Mutating an antibody against a bacterial phosphatase domain protein

The target was a bacterial protein containing a phosphotyrosine protein phosphatase I domain. Its site consisted mostly of loops, rich in acidic and aromatic residues, together with part of a helix.

Target sequence: MNSLFICSRNQWRSPTAERVFAVGYGISTRSAGTSKHAKHRISAKDIAWADMIFVMEQKHKQNIKEKFPNQLQHKKVMVLDIPDDYHYMDEELIEILTEAMQPYLP

Starting antibody Fv: VH: QVQLVQSGAEVKKPGASVKVSCKASGYTFTSHFMHWVRQAPGQGLEWMGRIEPQRDLTKYAPRLQDRVTMTRDTSTSTVYMELSSLRSEDTAVYYCARGDGGDIGYWGQGTTVTVSS VL: DVVMTQSPLSLPVTLGQPASISCKSSQSLVPYDGVTLLNWFQQRPGQSPRRLIYWLSERDSGVPDRFSGSGSGTDFTLKISRVEAEDVGVYYCMQDIQYPLTFGQGTRLEIK

The predicted pose of the binder on its target:
């Protein structure tokens, strides 16, 4: 399962998810951001690669559906509801992500 | 537009408690931390702690952690800061401030708390 | 705790001239992921603080381009290229690499 994690700046939340779930779960991970200032801006190639897409906030889902309507037509986009303010690899962030991802992990 | 509207000024005696409110609007309340920062008269800024409103998760400055409690009410988009066992050195302007990308972004108008005998 | 030290604490400046404020941290503000977690705030007389700069050098929305931030892992500078009357106030640096979040002592900018 190819899992794409999306937040605004691709600085903390989505890179944490990418790293945490990269090993030991039998899935492949990537991360991207919706902001023009993102470390890695989301692209149509990222969407094509993904089997499931996990966004940190509802606004990210709205943003990518607006930008990539055709590419998302048959993709599941799940909202994790994780606030912008956690730093990379924060222990609370890892706990929250792990809990939120349980239904989707093999 | 983002607005953080705080409760009004308070005058308290030493040993009492104070509870300051901060009502948020113009953004998704549960998507950002809320911080509390205080400023004693003529002094600099002191971070008191923050709350993550979605999950009610808190972190407090070690110097204050025994006396400060932060809570929220998601139905009213309001955060509360309560400081107990007040002392004269707790006289300050208390600010709520919204998190923005891991730091402190937008600030409320401030609430003056005066502690005097 | 990370100690943030500002200099000068008082900065009288002639209108239209540049101003420079220094901030030093007791440890590196560059975490594993590489951005520098140093912020600058302005507090005008009688007002709440306002964020000017985040991530060392990124101007917040609505901040004039006469404000710029720069520095290294422990030594930072806020520059105002041409001081205007509205720039009067106190300037604070802040680190957010670890809790508790800590501020510098503040630099009071005044027009002489």
């Amino acid at each position: 399962m190819n899992s794409l994690f999306i937040c605004s700046r691709n600085q903390w939340r989505s890179p944490t998810a990418e790293r945490v779930f990269a090993v030991g779960y039998g899935i492949s991970t990537r991360s991207a951001g919706t902001s023009k200032h993102a470390k890695h801006r989301i692209s149509a190639k990222d969407i094509a690669w993904a089997d499931m897409i996990f966004v940190m906030e509802q606004k990210h889902k709205q943003n990518i559906k607006e930008k990539f309507p055709n590419q998302l037509q048959h993709k599941k986009v799940m909202v994790l509801d994780i606030p912008d303010d956690y730093h990379y690899m924060d222990e609370e962030l890892i706990e929250i992500l792990t809990e939120a991802m349980q239904p989707y992990l093999p | 537009q983002v607005q953080l509207v705080q409760s009004g000024a308070e005058v308290k005696k030493p040993g009492a408690s104070v509870k300051v409110s901060c009502k948020a609007s113009g953004y998704t309340f549960t998507s950002h931390f809320m911080h509390w920062v205080r400023q004693a008269p003529g002094q600099g800024l002191e971070w008191m702690g923050r709350i993550e409103p979605q999950r009610d998760l808190t972190k407090y400055a070690p110097r204050l952690q025994d006396r400060v409690t932060m809570t929220r009410d998601t139905s009213t988009s309001t955060v509360y800061m309560e400081l107990s066992s007040l002392r004269s050195e707790d006289t300050a302007v208390y600010y709520c401030a919204r998190g923005d990308g891991g730091d402190i972004g937008y600030w409320g108008q401030g609430t003056t708390v005066t502690v005097s005998s | 705790d990370v100690v943030m030290t500002q200099s000068p604490l008082s900065l009288p400046v002639t209108l239209g001239q540049p101003a420079s404020i220094s901030c030093k941290s007791s440890q590196s503000l560059v975490p594993y992921d590489g951005v520098t977690l140093l912020n600058w705030f302005q507090q005008r007389p009688g007002q709440s603080p306002r964020r000017l700069i985040y991530w060392l050098s990124e101007r917040d929305s609505g901040v004039p381009d006469r404000f710029s931030g720069s520095g290294s892992g422990t030594d930072f500078t806020l520059k105002i290229s041409r001081v205007e009357a509205e720039d009067v106030g106190v300037y604070y640096c802040m680190q957010d690499i670890q809790y508790p979040l800590t501020f510098g002592q503040g630099t009071r900018l005044e027009i002489k």

All structures and outcomes here were computed, so experiments might show different effects on binding. Numbering runs sequentially along each chain, without an antibody scheme, and residues with no chain label belong to the target.

In the starting model, heavy-chain Ser31, Phe33, Asp100, Gly101 and Gly102 made backbone hydrogen bonds along the target loop from Asp84 to His87. Heavy-chain Arg50 formed a salt bridge with Glu92, while the light chain met Arg9, Gln11, Trp12, His87 and Tyr88. Each trial mutated the incumbent, the best design so far, and was judged against it.

The first trial, heavy-chain Glu52Arg and Arg55Met, ranked far worse. Heavy-chain Glu52 had rested against Pro83 and Tyr86, while heavy-chain Arg55 had touched Ile96 and hydrogen-bonded to the Asp81 backbone. A methionine side chain cannot donate such a bond, but no reliable complex emerged to test that explanation.

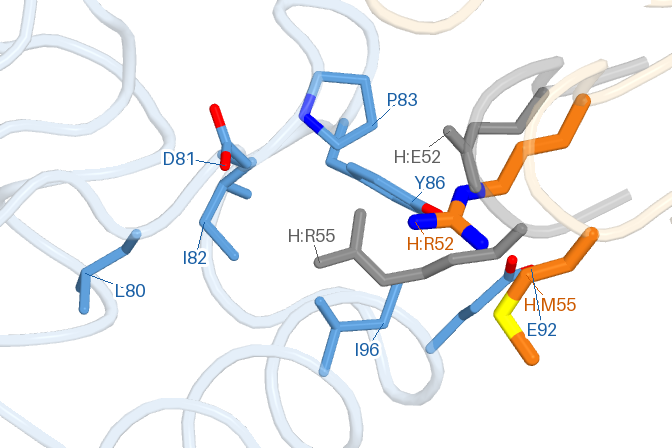
Heavy-chain Glu52Arg and Arg55Met near Asp81, Pro83, Tyr86 and Ile96, with old side chains gray, new ones orange and target residues blue. Dashes in these pictures mark polar contacts in a single prediction; only those that persist from model to model count as bonds in the text.

Heavy-chain Glu52Phe with Gly101Lys underperformed badly in silico. Heavy-chain Gly101 had made a backbone hydrogen bond to Asp85. Glycine permits close approaches and unusual turns, which lysine may have prevented, although the variant's placement was too uncertain to tell.

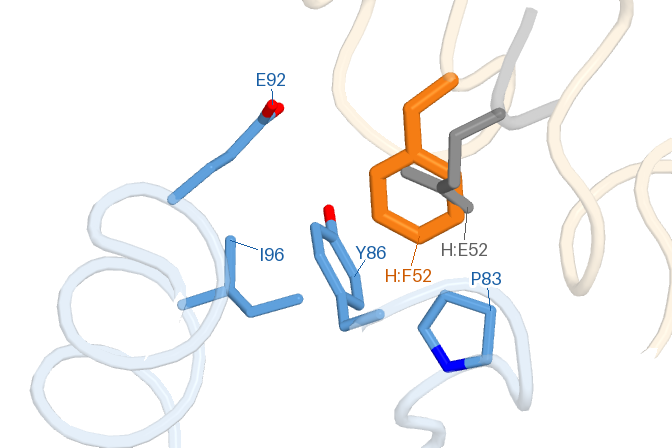
Heavy-chain Glu52Phe beside Pro83 and Tyr86.

Heavy-chain Ser31Arg with Glu52Arg was computed to be strongly unfavorable. The serine had hydrogen-bonded to Glu57 and, backbone to backbone, to Asp84. No dependable pose remained, suggesting that positive charge alone was not enough to suit this acidic surface.

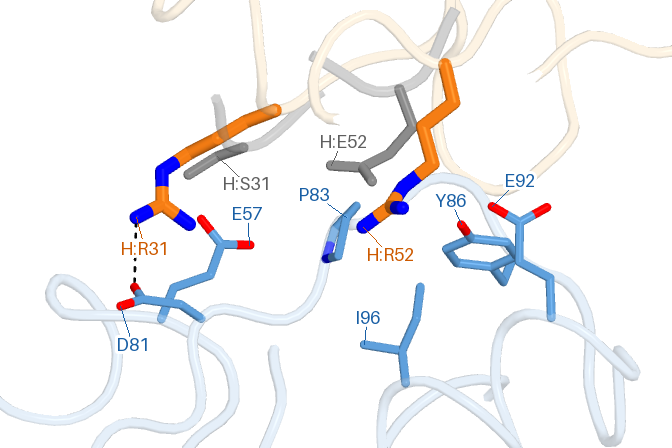
Heavy-chain Ser31Arg and Glu52Arg with Glu57, Pro83 and Tyr86.

Heavy-chain Gly99Tyr and Gly101Arg together ranked far worse. The first glycine had grazed Asp85, and the second had bonded to it. The new contacts were unresolved, but such large side chains plausibly crowded the antibody's CDR-H3 loop.

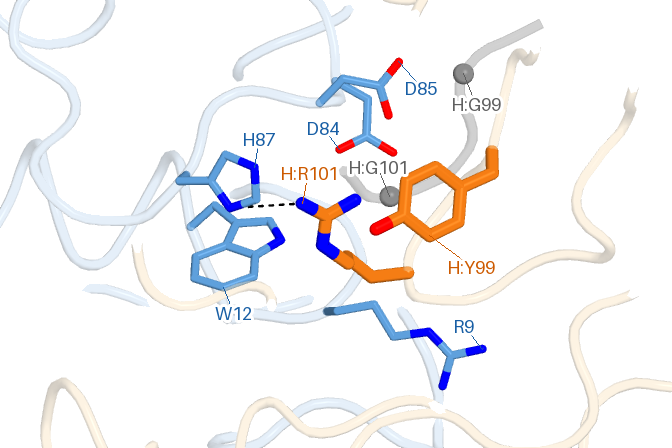
Heavy-chain Gly99Tyr and Gly101Arg near Asp84, Asp85 and His87.

Pairing heavy-chain Gly99Arg with light-chain Asp33Glu was computed to be highly unfavorable. The aspartate had hydrogen-bonded to Gln11 and Trp12. Lengthening it could have misaligned those bonds, or arginine could have been too bulky near Asp85; no trustworthy structure distinguished these possibilities.

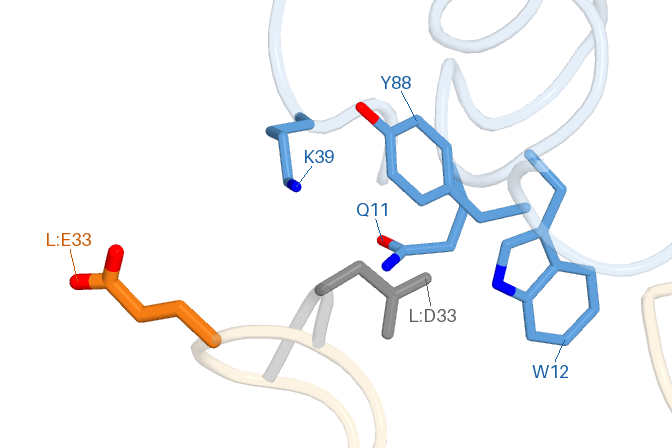
Light-chain Asp33Glu overlaid on the earlier design's pose, near Gln11 and Trp12.

Heavy-chain Gly102Phe with light-chain Asp33Lys greatly underperformed in silico. The pair added a ring where the glycine backbone had bonded to His87 and reversed the charge facing Gln11 and Trp12. The antibody could no longer be placed reliably.

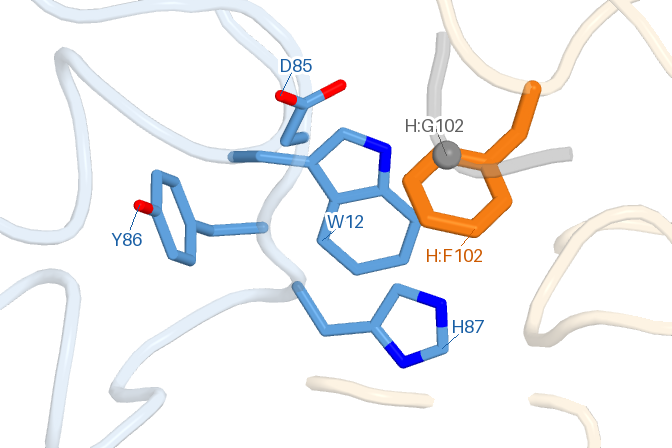
Heavy-chain Gly102Phe with Trp12, Asp85 and His87.

Heavy-chain Arg55Leu with Gly101Lys ranked far worse and gave no clear binding mode. Leucine could not reproduce arginine's side-chain hydrogen bonding near Asp81, and lysine again replaced a glycine bonded to Asp85. Either might have been responsible.

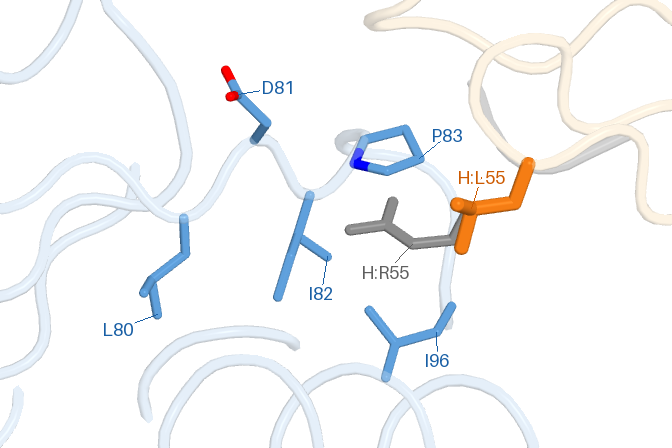
Heavy-chain Arg55Leu overlaid on the earlier design's pose, near Asp81 and Ile96.

Heavy-chain Phe33Met with Asp100Tyr ranked about the same, so the incumbent stayed. Methionine preserved the packing against Asp85 and Tyr86, and both positions kept their backbone bonds to Asp85. Tyrosine removed a negative charge close to Asp84, yet the pair brought no net gain.

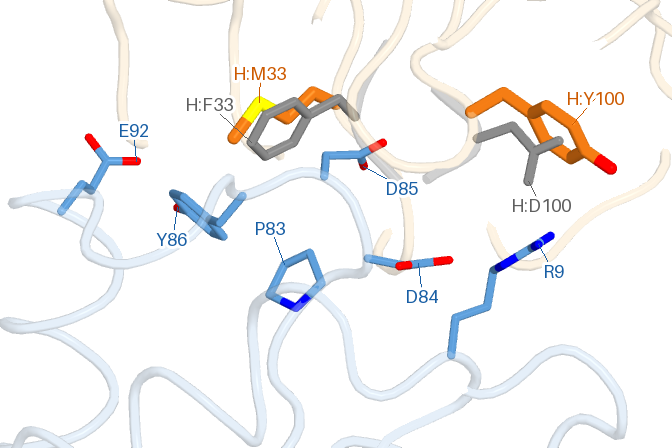
Heavy-chain Phe33Met and Asp100Tyr beside Asp84, Asp85 and Tyr86.

Heavy-chain Phe33Met with Gly101Tyr was computed to be unfavorable. Both original residues had bonded to Asp85, and the variant's contacts were uncertain. Because methionine had been tolerated in the preceding pair, losing the glycine seemed the likelier cause.

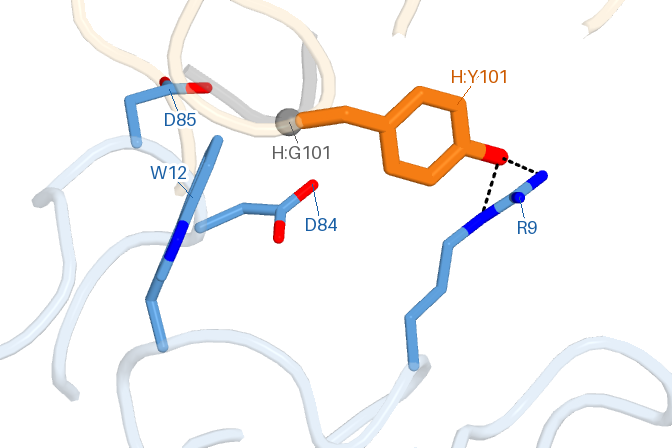
Heavy-chain Gly101Tyr near Arg9, Trp12 and Asp85.

Heavy-chain Arg55Tyr with light-chain Pro31Leu ranked far better, and both mutations entered the incumbent. Tyrosine kept the Asp81 backbone bond and the Ile96 contact while adding packing against Pro83. Leucine reached Trp12, whereas proline had made no lasting contact. Elsewhere, heavy-chain Gln54 settled against Pro83, and heavy-chain Asp100 no longer lay close to the like charge of Asp84. Better coverage of nonpolar surface probably helped, though neither mutation could be credited alone.

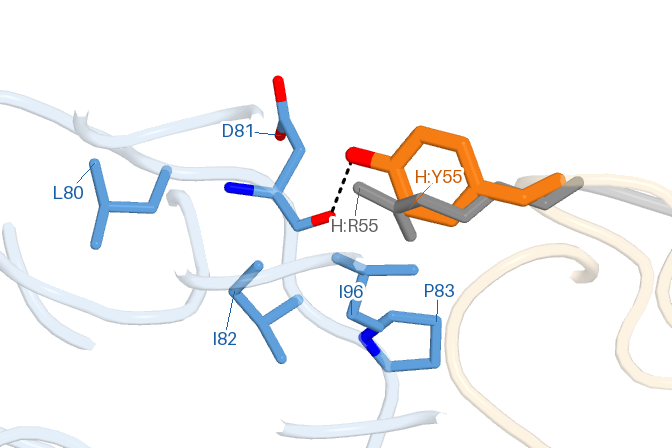
Heavy-chain Arg55Tyr with Asp81, Pro83 and Ile96.

Heavy-chain Arg50Tyr with light-chain Asp33His underperformed severely in silico, leaving no credible pose. The arginine had paired with Glu92, whereas the aspartate only brushed Gln11, Trp12 and Lys39 in this incumbent. Loss of the salt bridge was a reasonable but unproven explanation.

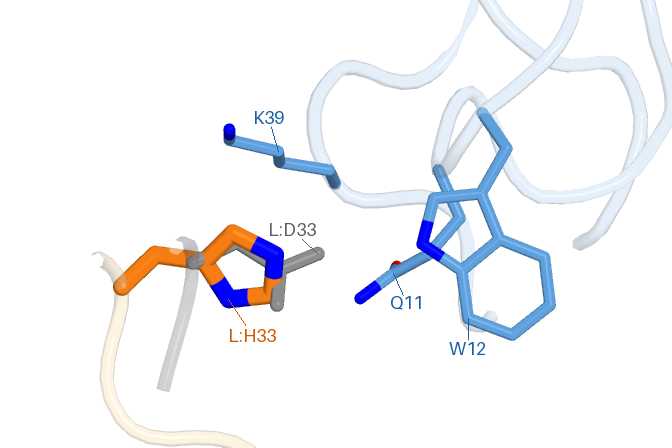
Light-chain Asp33His overlaid on the earlier design's pose, near Gln11, Trp12 and Lys39.

Heavy-chain Tyr55Arg with light-chain Val35Lys ranked far worse. The pair removed the ring lying against Pro83 and Ile96 and put a charge where valine had skimmed Gln11. The resulting complex was too uncertain to interpret.

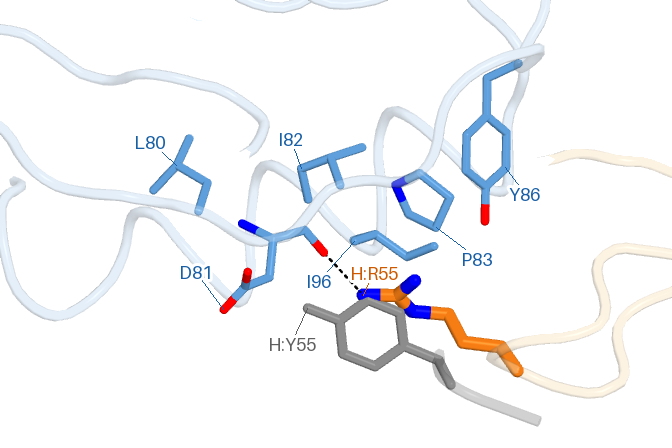
Heavy-chain Tyr55Arg beside Asp81, Pro83 and Ile96.

Heavy-chain Phe33Trp with light-chain Val35Ile was computed to be strongly unfavorable. Phenylalanine had fitted against Asp85 and Tyr86, while valine had scarcely reached Gln11. Both replacements added bulk, but no reliable structure showed whether either caused crowding.

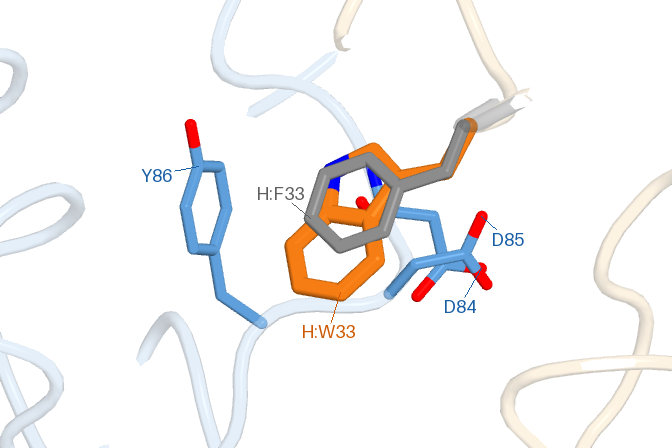
Heavy-chain Phe33Trp overlaid on the earlier design's pose, near Asp85 and Tyr86.

Light-chain Val35Ile with Ile97Thr outperformed the incumbent in silico, and both were carried forward. Isoleucine turned valine's marginal contact into packing against Gln11 and Trp12, although light-chain Trp55 lost its contact with Gln11. Light-chain position 97 had no persistent target contact before or after. The added packing may have explained the gain, and the result pointed to heavy-chain Trp33 as the likelier problem in the preceding trial.

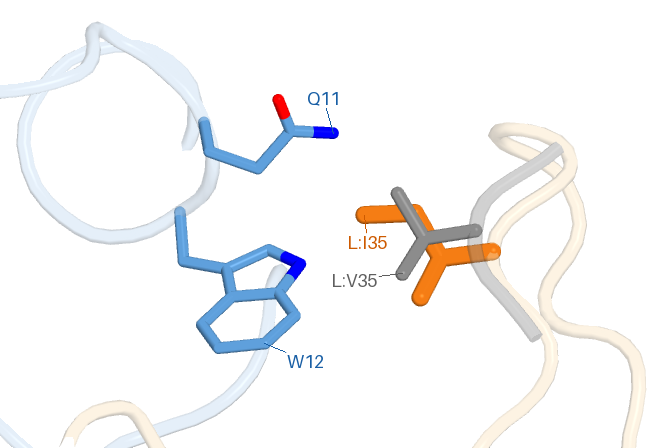
Light-chain Val35Ile with Gln11 and Trp12.

Heavy-chain Glu52Gln with Asp103Thr ranked better and became the incumbent. Glutamine retained the packing against Pro83 and Tyr86 and added a hydrogen bond to Tyr86. Neither residue at heavy-chain position 103 steadily touched the target. Both mutations removed negative charge, which may have suited the acidic site. The gain came despite heavy-chain Tyr55 losing contact with Pro83, and heavy-chain Gly101 and Gly102 losing backbone bonds to Asp85.

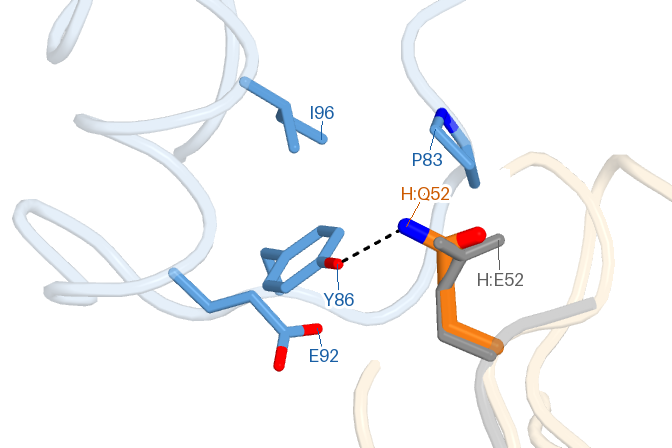
Heavy-chain Glu52Gln near Pro83, Tyr86 and Glu92.

Heavy-chain Arg50His with Gln54Asn was computed to be highly unfavorable, with no well-defined complex. Histidine, shorter and mostly neutral, was unlikely to sustain the Glu92 salt bridge, and asparagine may have fallen short of Pro83, which glutamine had touched.

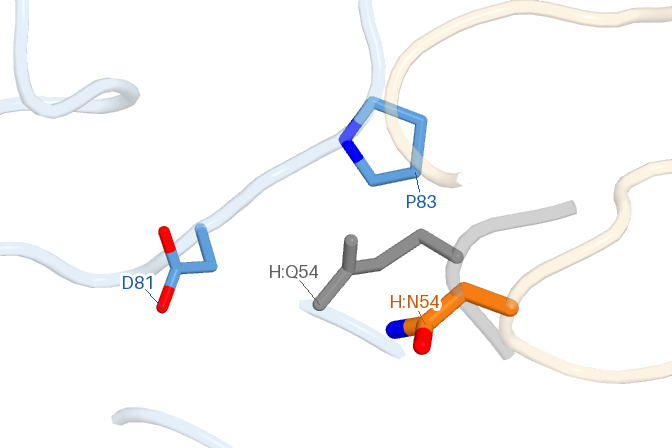
Heavy-chain Gln54Asn beside Asp81 and Pro83.

Heavy-chain Tyr55Arg with light-chain Asp96Asn underperformed in silico. Arginine kept tyrosine's contacts with Asp81 and Ile96, and asparagine formed a hydrogen bond to His87, which aspartate had only grazed in the incumbent. These contacts did not explain the decline.

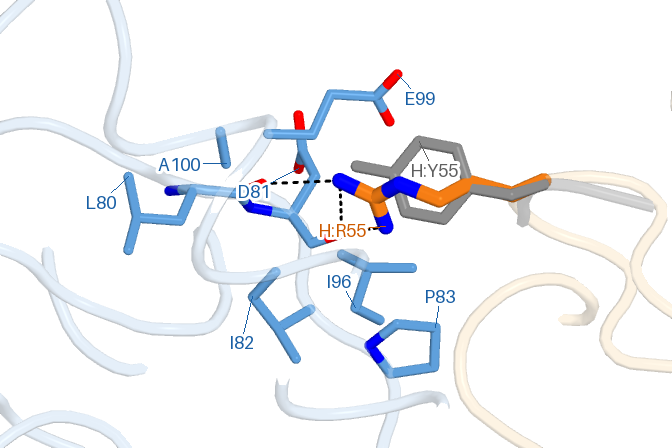
Heavy-chain Tyr55Arg with Asp81, Pro83, Ile96 and Glu99.

Heavy-chain Gly102Leu with light-chain Leu37Tyr ranked far worse. The new leucine traded glycine's backbone bond to His87 for packing against Arg9. Tyrosine stayed against His87 and added packing and a hydrogen bond with Trp12, while heavy-chain Gly101 regained its bond to Asp85. However, heavy-chain Ser31 lost its bond to Glu57, light-chain Leu31 its packing against Trp12, and light-chain Asp33 its bond to Gln11. The larger residues apparently gained contacts at their neighbors' expense.

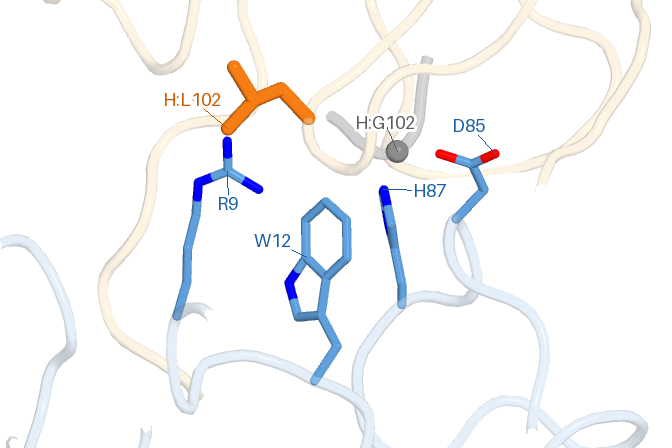
Heavy-chain Gly102Leu near Arg9, Trp12 and His87.

The best design overall carried heavy-chain Glu52Gln, Arg55Tyr and Asp103Thr with light-chain Pro31Leu, Val35Ile and Ile97Thr. It ranked far better than the starting antibody, and its interface was predicted with confidence.

Final sequence: VH: QVQLVQSGAEVKKPGASVKVSCKASGYTFTSHFMHWVRQAPGQGLEWMGRIQPQYDLTKYAPRLQDRVTMTRDTSTSTVYMELSSLRSEDTAVYYCARGDGGTIGYWGQGTTVTVSS VL: DVVMTQSPLSLPVTLGQPASISCKSSQSLVLYDGITLLNWFQQRPGQSPRRLIYWLSERDSGVPDRFSGSGSGTDFTLKISRVEAEDVGVYYCMQDTQYPLTFGQGTRLEIK

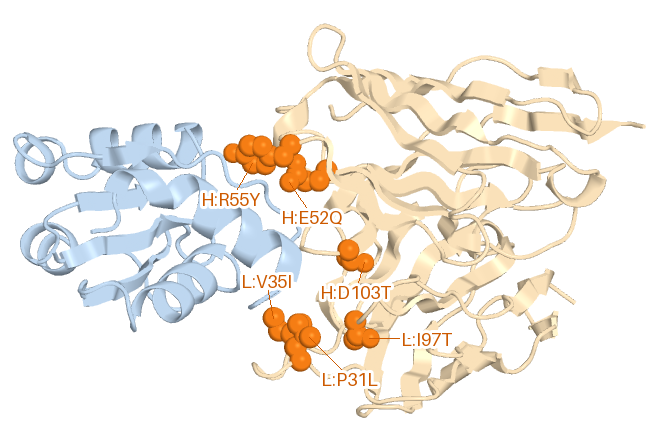
The whole final complex, with the target pale blue, the antibody pale orange and side chains that differ from the start as orange spheres.

The predictions favored a close fit to the target loop from Asp84 to His87, carried by heavy-chain Ser31, His32, Phe33, Asp100 and Gly102, largely through backbone hydrogen bonds. Beside it, they favored arginine at heavy-chain position 50 for Glu92, neutral glutamines at heavy-chain positions 52 and 54 around Pro83 and Tyr86, and tyrosine at heavy-chain position 55 for Asp81 and Ile96. Around Trp12, they favored aliphatic side chains at light-chain positions 31 and 35, alongside hydrogen bonding from light-chain Asp33 and packing from light-chain Trp55. Light-chain Leu37 and Tyr32 covered His87 and Tyr88.

Because mutations came in pairs, these individual preferences remained inferences. On that basis, the predictions favored keeping heavy-chain glycines 99, 101 and 102, preserving heavy-chain Arg50 and light-chain Asp33, and avoiding tryptophan at heavy-chain position 33 and arginine or phenylalanine at heavy-chain position 52. Although the site was acidic, every pair that introduced arginine or lysine ranked worse; the computed gains came with neutral side chains that added packing or a hydrogen bond.